Biochemist: The target is an NmrA family NAD(P)-binding protein from Streptosporangiaceae: MARLGLPATFLRPVSFMENYTGGYHLHDGAVATAFAADTPQQIMAVDDVGAFAALAFARPGEWIGRAVDLAGDELTPRRIAAAISEAIGRPLPYVRIPIEVIAQAGEEFAYAYTWLNERGYRADVAFTRALHPGLMDLRTWLRRTGAAQIAGFLAGRQDR

The starting design is a 74-residue minibinder: MRRSLFLKFIRIDGKLIYIYRDKEGGRERIVAVFFPKYSVSPRTLRLLRRVVTAYILRYRFFPDGDFRRVFRRR

What is the site like?

Structural biologist: It includes a target strand from A8 to P13, a largely nonpolar helical stretch from V46 to A58, and aromatic residues such as F16, Y24, F109 and Y111. All structures and outcomes here are computed predictions, untested by experiment.

Biochemist: What does F35H/R49H do, in a binder loop and helix 1?

Structural biologist: The modelled interface improves, making this variant the template, the design that subsequent mutations build on. The starting design has no reliable placement. Now binder H49 lies against target D47, G50 and A51, hydrogen bonding to D47 and the backbones of D47 and A51. Binder H35 finds no consistent partner, though neither mutation is tested alone.

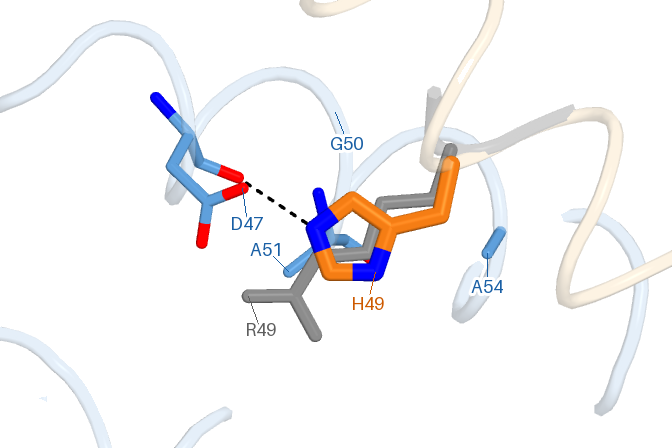
R49H beside target D47, G50 and A51, with the old side chain gray, the new one orange and target residues blue. Only one of the repeated predictions is pictured each time, with dashes for its possible hydrogen bonds; only those that persist from model to model count as bonds in the text.

Biochemist: And T53A/V70I, one in each binder helix?

Structural biologist: The pair is expected to reduce affinity and is dropped. Binder residue 53 keeps target V46 but loses D47, while residue 70 trades glancing contacts with target V101 and Q104 for A105. Binder H49 also loses its bond to target A51, so loosening around helix 1 may contribute.

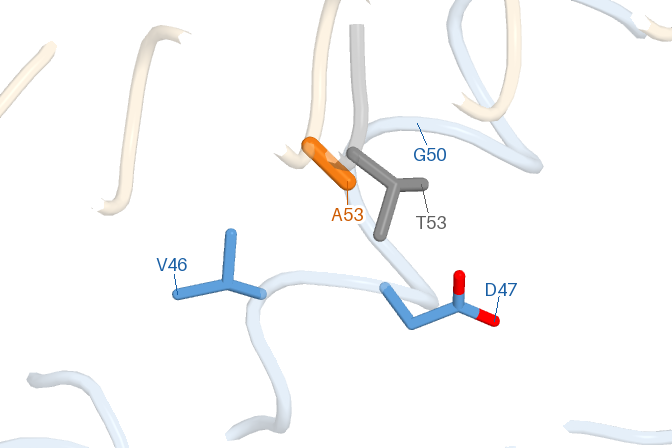
T53A near target V46, D47 and G50.

Biochemist: What about I56R in helix 1?

Structural biologist: The modelled interface deteriorates sharply, leaving no dependable pose. The template's isoleucine rests against target F16, V46 and V49, a hydrophobic patch that probably cannot accommodate a long, charged side chain.

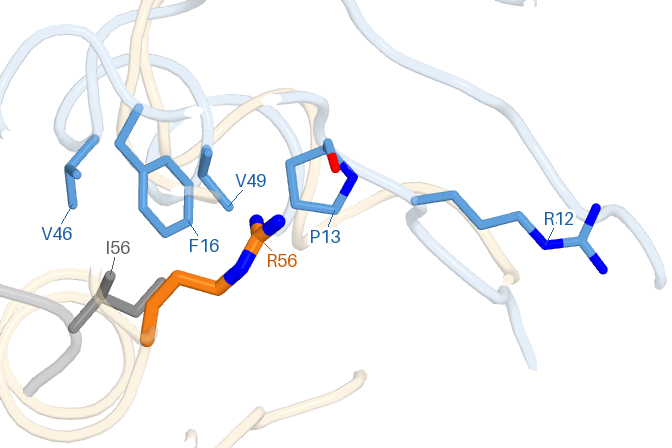
I56R laid onto the earlier pose, near target F16, V46 and V49.

Biochemist: How does V33N/R60A/F71G fare, spanning strand 3, a loop and helix 2?

Structural biologist: It is expected to be a weaker binder. The pose shifts, and binder residue 33 goes from grazing target P7, A8 and F57 to contacting F10. Binder A60 scarcely reaches target F16, where arginine packs, and G71 gives up target H27 and I97. Removing two large side chains plausibly costs packing, but the effects cannot be separated.

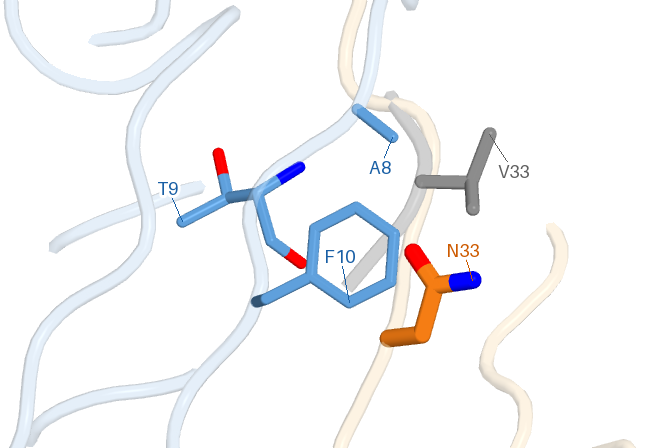
V33N near target A8, T9 and F10, with the old binder laid onto the new pose.

Biochemist: And I30T in strand 3?

Structural biologist: The modelled interface deteriorates. Isoleucine contacts target V49 and pairs its backbone with target L11; threonine lies against target F10 instead. The smaller, more polar side chain may hold the strand less well in position.

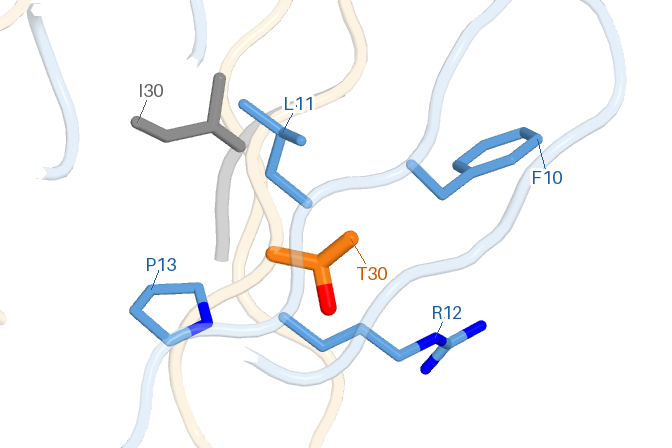
I30T near target F10 and L11, with the old binder laid onto the new pose.

Biochemist: What happens with K15S in strand 2?

Structural biologist: Predicted affinity is essentially unchanged, and the template keeps lysine. Both residues touch target F57, suggesting that this contact needs neither length nor charge.

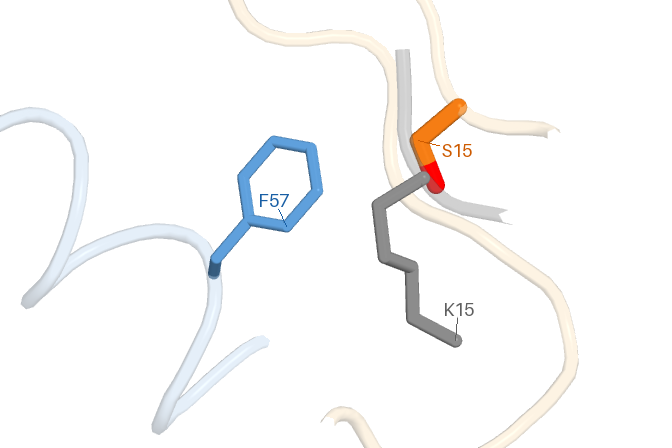
K15S beside target F57.

Biochemist: What about E28R/R29L/H49S, in strand 3 and helix 1?

Structural biologist: The modelled interface holds about level, so the template stays. Binder residue 28 leaves target F16, forming a salt bridge with target D69 and bonds to the R12 and P13 backbones, although near R12's positive charge. Binder residue 29 moves from target R12 to F16. Serine bonds to the target's G50 and A51 backbones but lacks histidine's D47 contacts. Gains and losses may cancel.

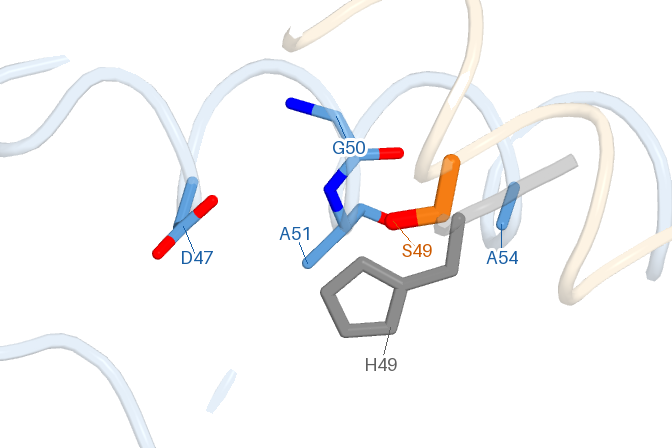
H49S near target D47, G50 and A51.

Biochemist: And V33L in strand 3?

Structural biologist: This is expected to enhance affinity and joins the template. Valine only brushes target P7, A8 and F57. Leucine nestles among target T9, L11, A53 and F57, pairing its backbone with T9, while binder H35 gains target P7. The longer aliphatic side chain seems to fill space between the target's strand and helix.

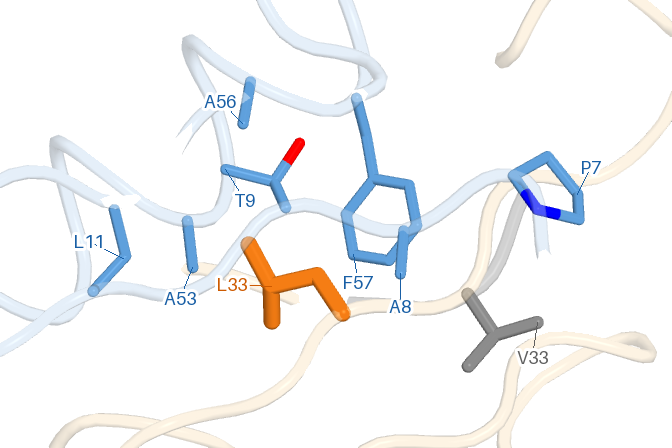
V33L among target T9, L11, A53 and F57.

Biochemist: How does H49N do in helix 1?

Structural biologist: It is expected to be a much weaker binder. Asparagine retains contact with target G50 and the bond to A51's backbone, but loses every interaction with D47. Histidine's ring apparently combines packing and hydrogen bonding in a way smaller polar residues cannot; the earlier serine may have been offset by its companion mutations.

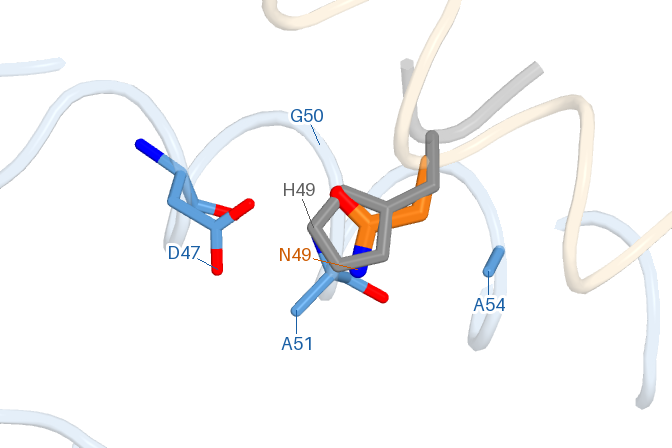
H49N near target D47, G50 and A51.

Biochemist: What does R29I do in strand 3?

Structural biologist: It improves the modelled interface and is carried forward. In the current template arginine already contacts target F16, as does isoleucine, whose nonpolar side chain probably suits that ring better. Binder I30 also gains target R12, and binder R60 hydrogen bonds to target N19.

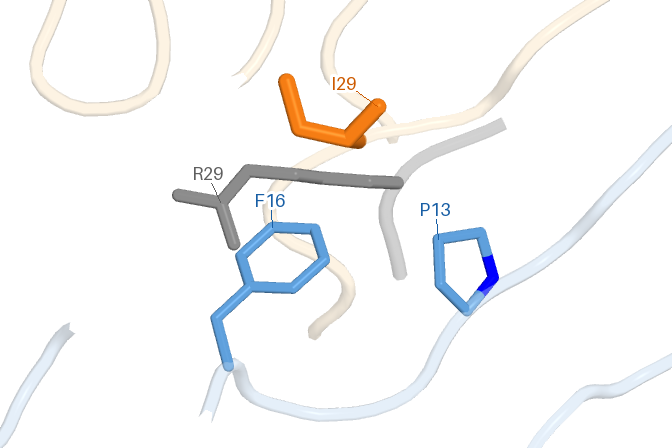
R29I beside target P13 and F16.

Biochemist: And G25R/R27Y/T53S, across a loop, strand 3 and helix 1?

Structural biologist: This variant is expected to be a stronger binder and becomes the template. Binder residue 25, previously just grazing target W115, takes over binder R27's salt bridge with target D69 and packing against R12, despite the positive charges of target R12 and R122. Tyrosine instead meets target E108 and Y111. Serine touches target V46 and D47 more lightly than threonine. Binder K23 and F62 gain contacts too, so broader coverage may explain the combined benefit.

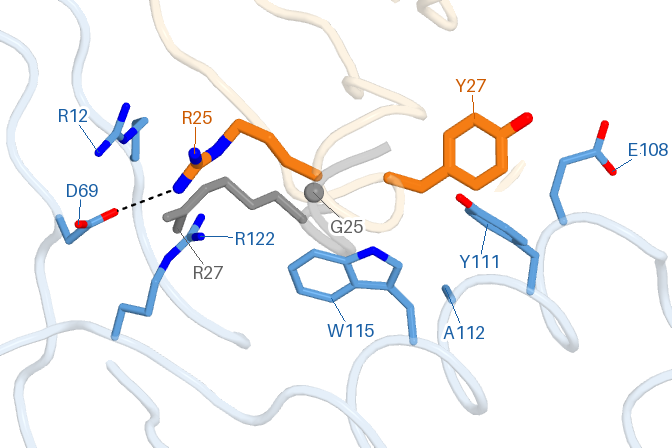
R27Y and G25R near target R12, D69, E108 and Y111, with the old binder laid onto the new pose.

Biochemist: What about L5F/E28I/L48M, in strands 1 and 3 and helix 1?

Structural biologist: Together they are expected to reduce affinity greatly. Binder residue 5 loses a faint contact with target E108, and residue 48 stays against target F57. Isoleucine contacts target F16 and removes glutamate's like-charge pairing with target D69. That looks helpful, but binder R25 loses its D69 salt bridge, which may be part of the cost.

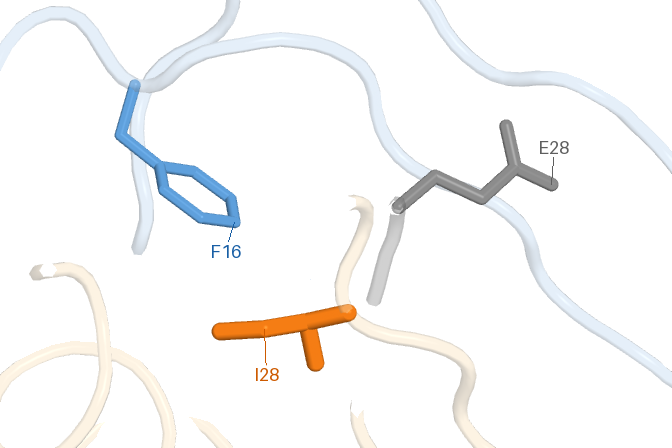
E28I beside target F16, with the old binder laid onto the new pose.

Biochemist: And L33Y in strand 3?

Structural biologist: The modelled interface deteriorates markedly. Tyrosine leaves leucine's partners, target L11, A53 and F57, for P7, A8, P60 and I64, and its backbone pairing moves from target T9 to P7. The pose shifts, breaking binder R25's salt bridge. Tyrosine is probably too bulky for leucine's niche.

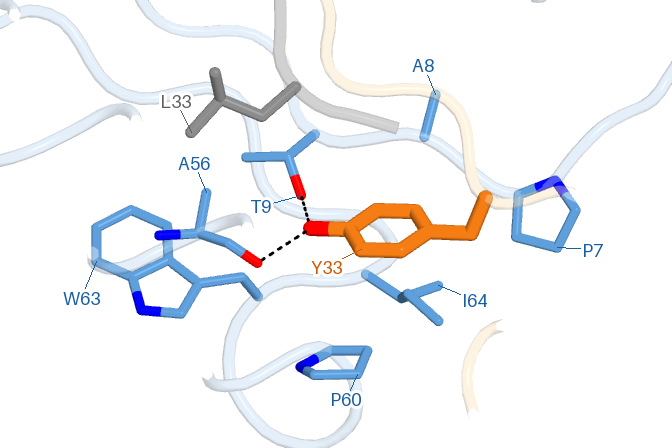
L33Y near target P7, T9, P60 and I64, with the old binder laid onto the new pose.

Biochemist: How about H49S/F62G/G65R, in helix 1 and the following loop?

Structural biologist: A far weaker binder is expected. Serine again lacks histidine's contacts with target D47, and glycine forfeits phenylalanine's packing against target E108 and F109. Binder residue 65 exchanges faint contacts with target A105 and F109 for a backbone bond to Y24, apparently too little compensation. No single mutation can be blamed.

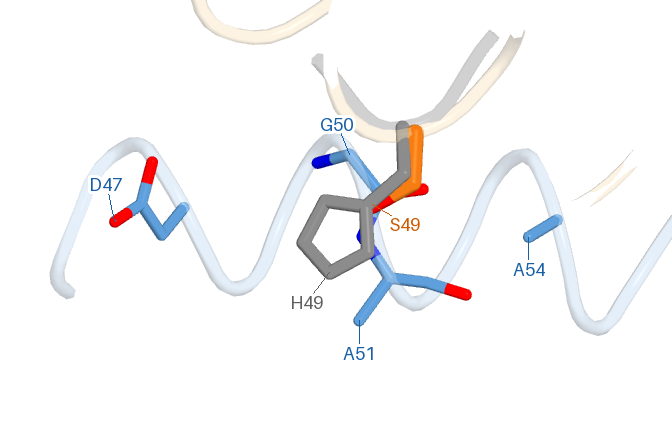
H49S beside target D47, G50, A51 and A54.

Biochemist: What does I17T do in strand 2?

Structural biologist: It is expected to reduce affinity substantially. Isoleucine leans on target F57, whereas threonine has no lasting contact and the binder sits differently. This hydrophobic contact may help set the orientation.

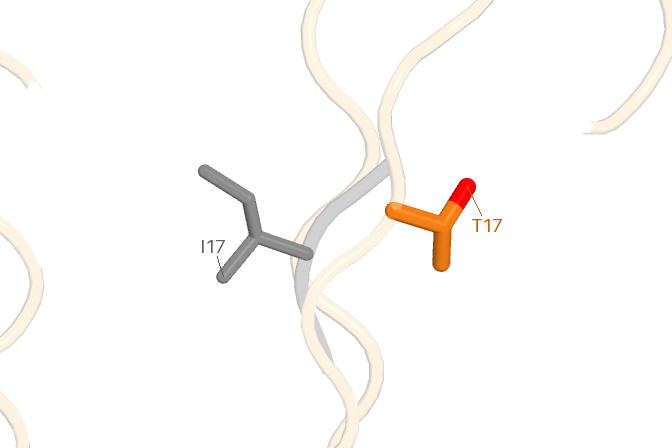
I17T with the old binder laid onto the new pose and no target residue close enough to draw.

Biochemist: And Y27F/D66P/F67P, in strand 3, a loop and helix 2?

Structural biologist: Expected affinity hardly moves, and the template stands. Binder residue 27 loses target E108 but keeps Y111 and adds A112, W115 and L116. Neither proline holds a contact, giving up aspartate's light touch on target A105 and phenylalanine's packing against target Y24, H27, I102, A105 and F109. The new packing, with bonds from binder S53 to the target backbone, may compensate.

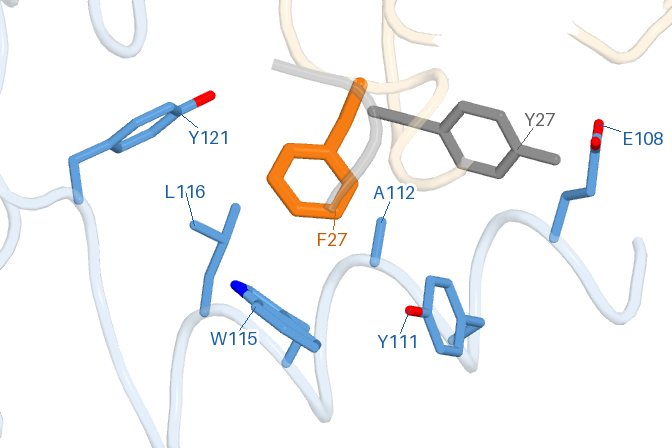
Y27F near target Y111, A112, W115 and L116.

Biochemist: What about R11E in strand 1?

Structural biologist: The modelled interface is about as good as before, so arginine stays. Neither residue steadily engages the target, which probably explains why charge reversal matters little, although binder R60 loses its packing against target E18.

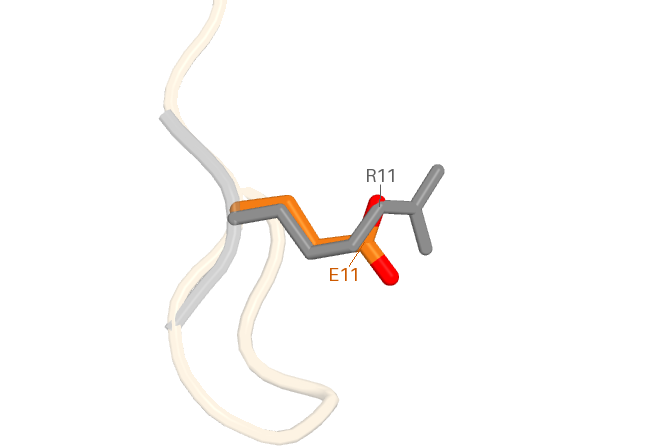
R11E with no target residue close enough to draw.

Biochemist: Which design is best overall?

Structural biologist: The template carrying G25R/R27Y/R29I/V33L/F35H/R49H/T53S. It has a confidently predicted interface and is expected to be a far stronger binder than the start: MRRSLFLKFIRIDGKLIYIYRDKERGYEIIVALFHPKYSVSPRTLRLLHRVVSAYILRYRFFPDGDFRRVFRRR

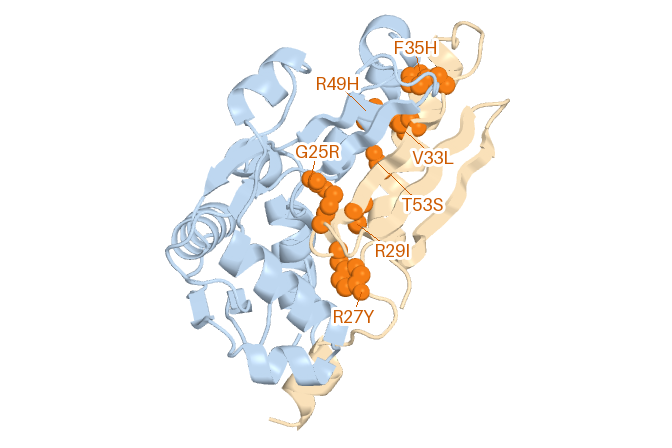
The final complex, with the target pale blue, the binder pale orange and side chains that differ from the start as orange spheres.

Biochemist: What does this target want from a binder?

Structural biologist: The predictions favor backbone pairing from binder V31, L33 and H35 to target L11, T9 and P7, supported by aliphatic side chains. On the binder, that means leucine at 33 between the target's strand and helix, and isoleucine at 17 against target F57 and at 29 and 56 around target F16. They also favor histidine at binder position 49, bonding to target D47 and A51.

Support is less direct for binder R25 beside target D69 and for aromatics at binder positions 27, 62 and 71, since these change only in combination. Binder positions 11 and 15 tolerate the substitutions tried. The predictions argue against arginine at 56, threonine at 17 or 30, asparagine at 49 and tyrosine at 33.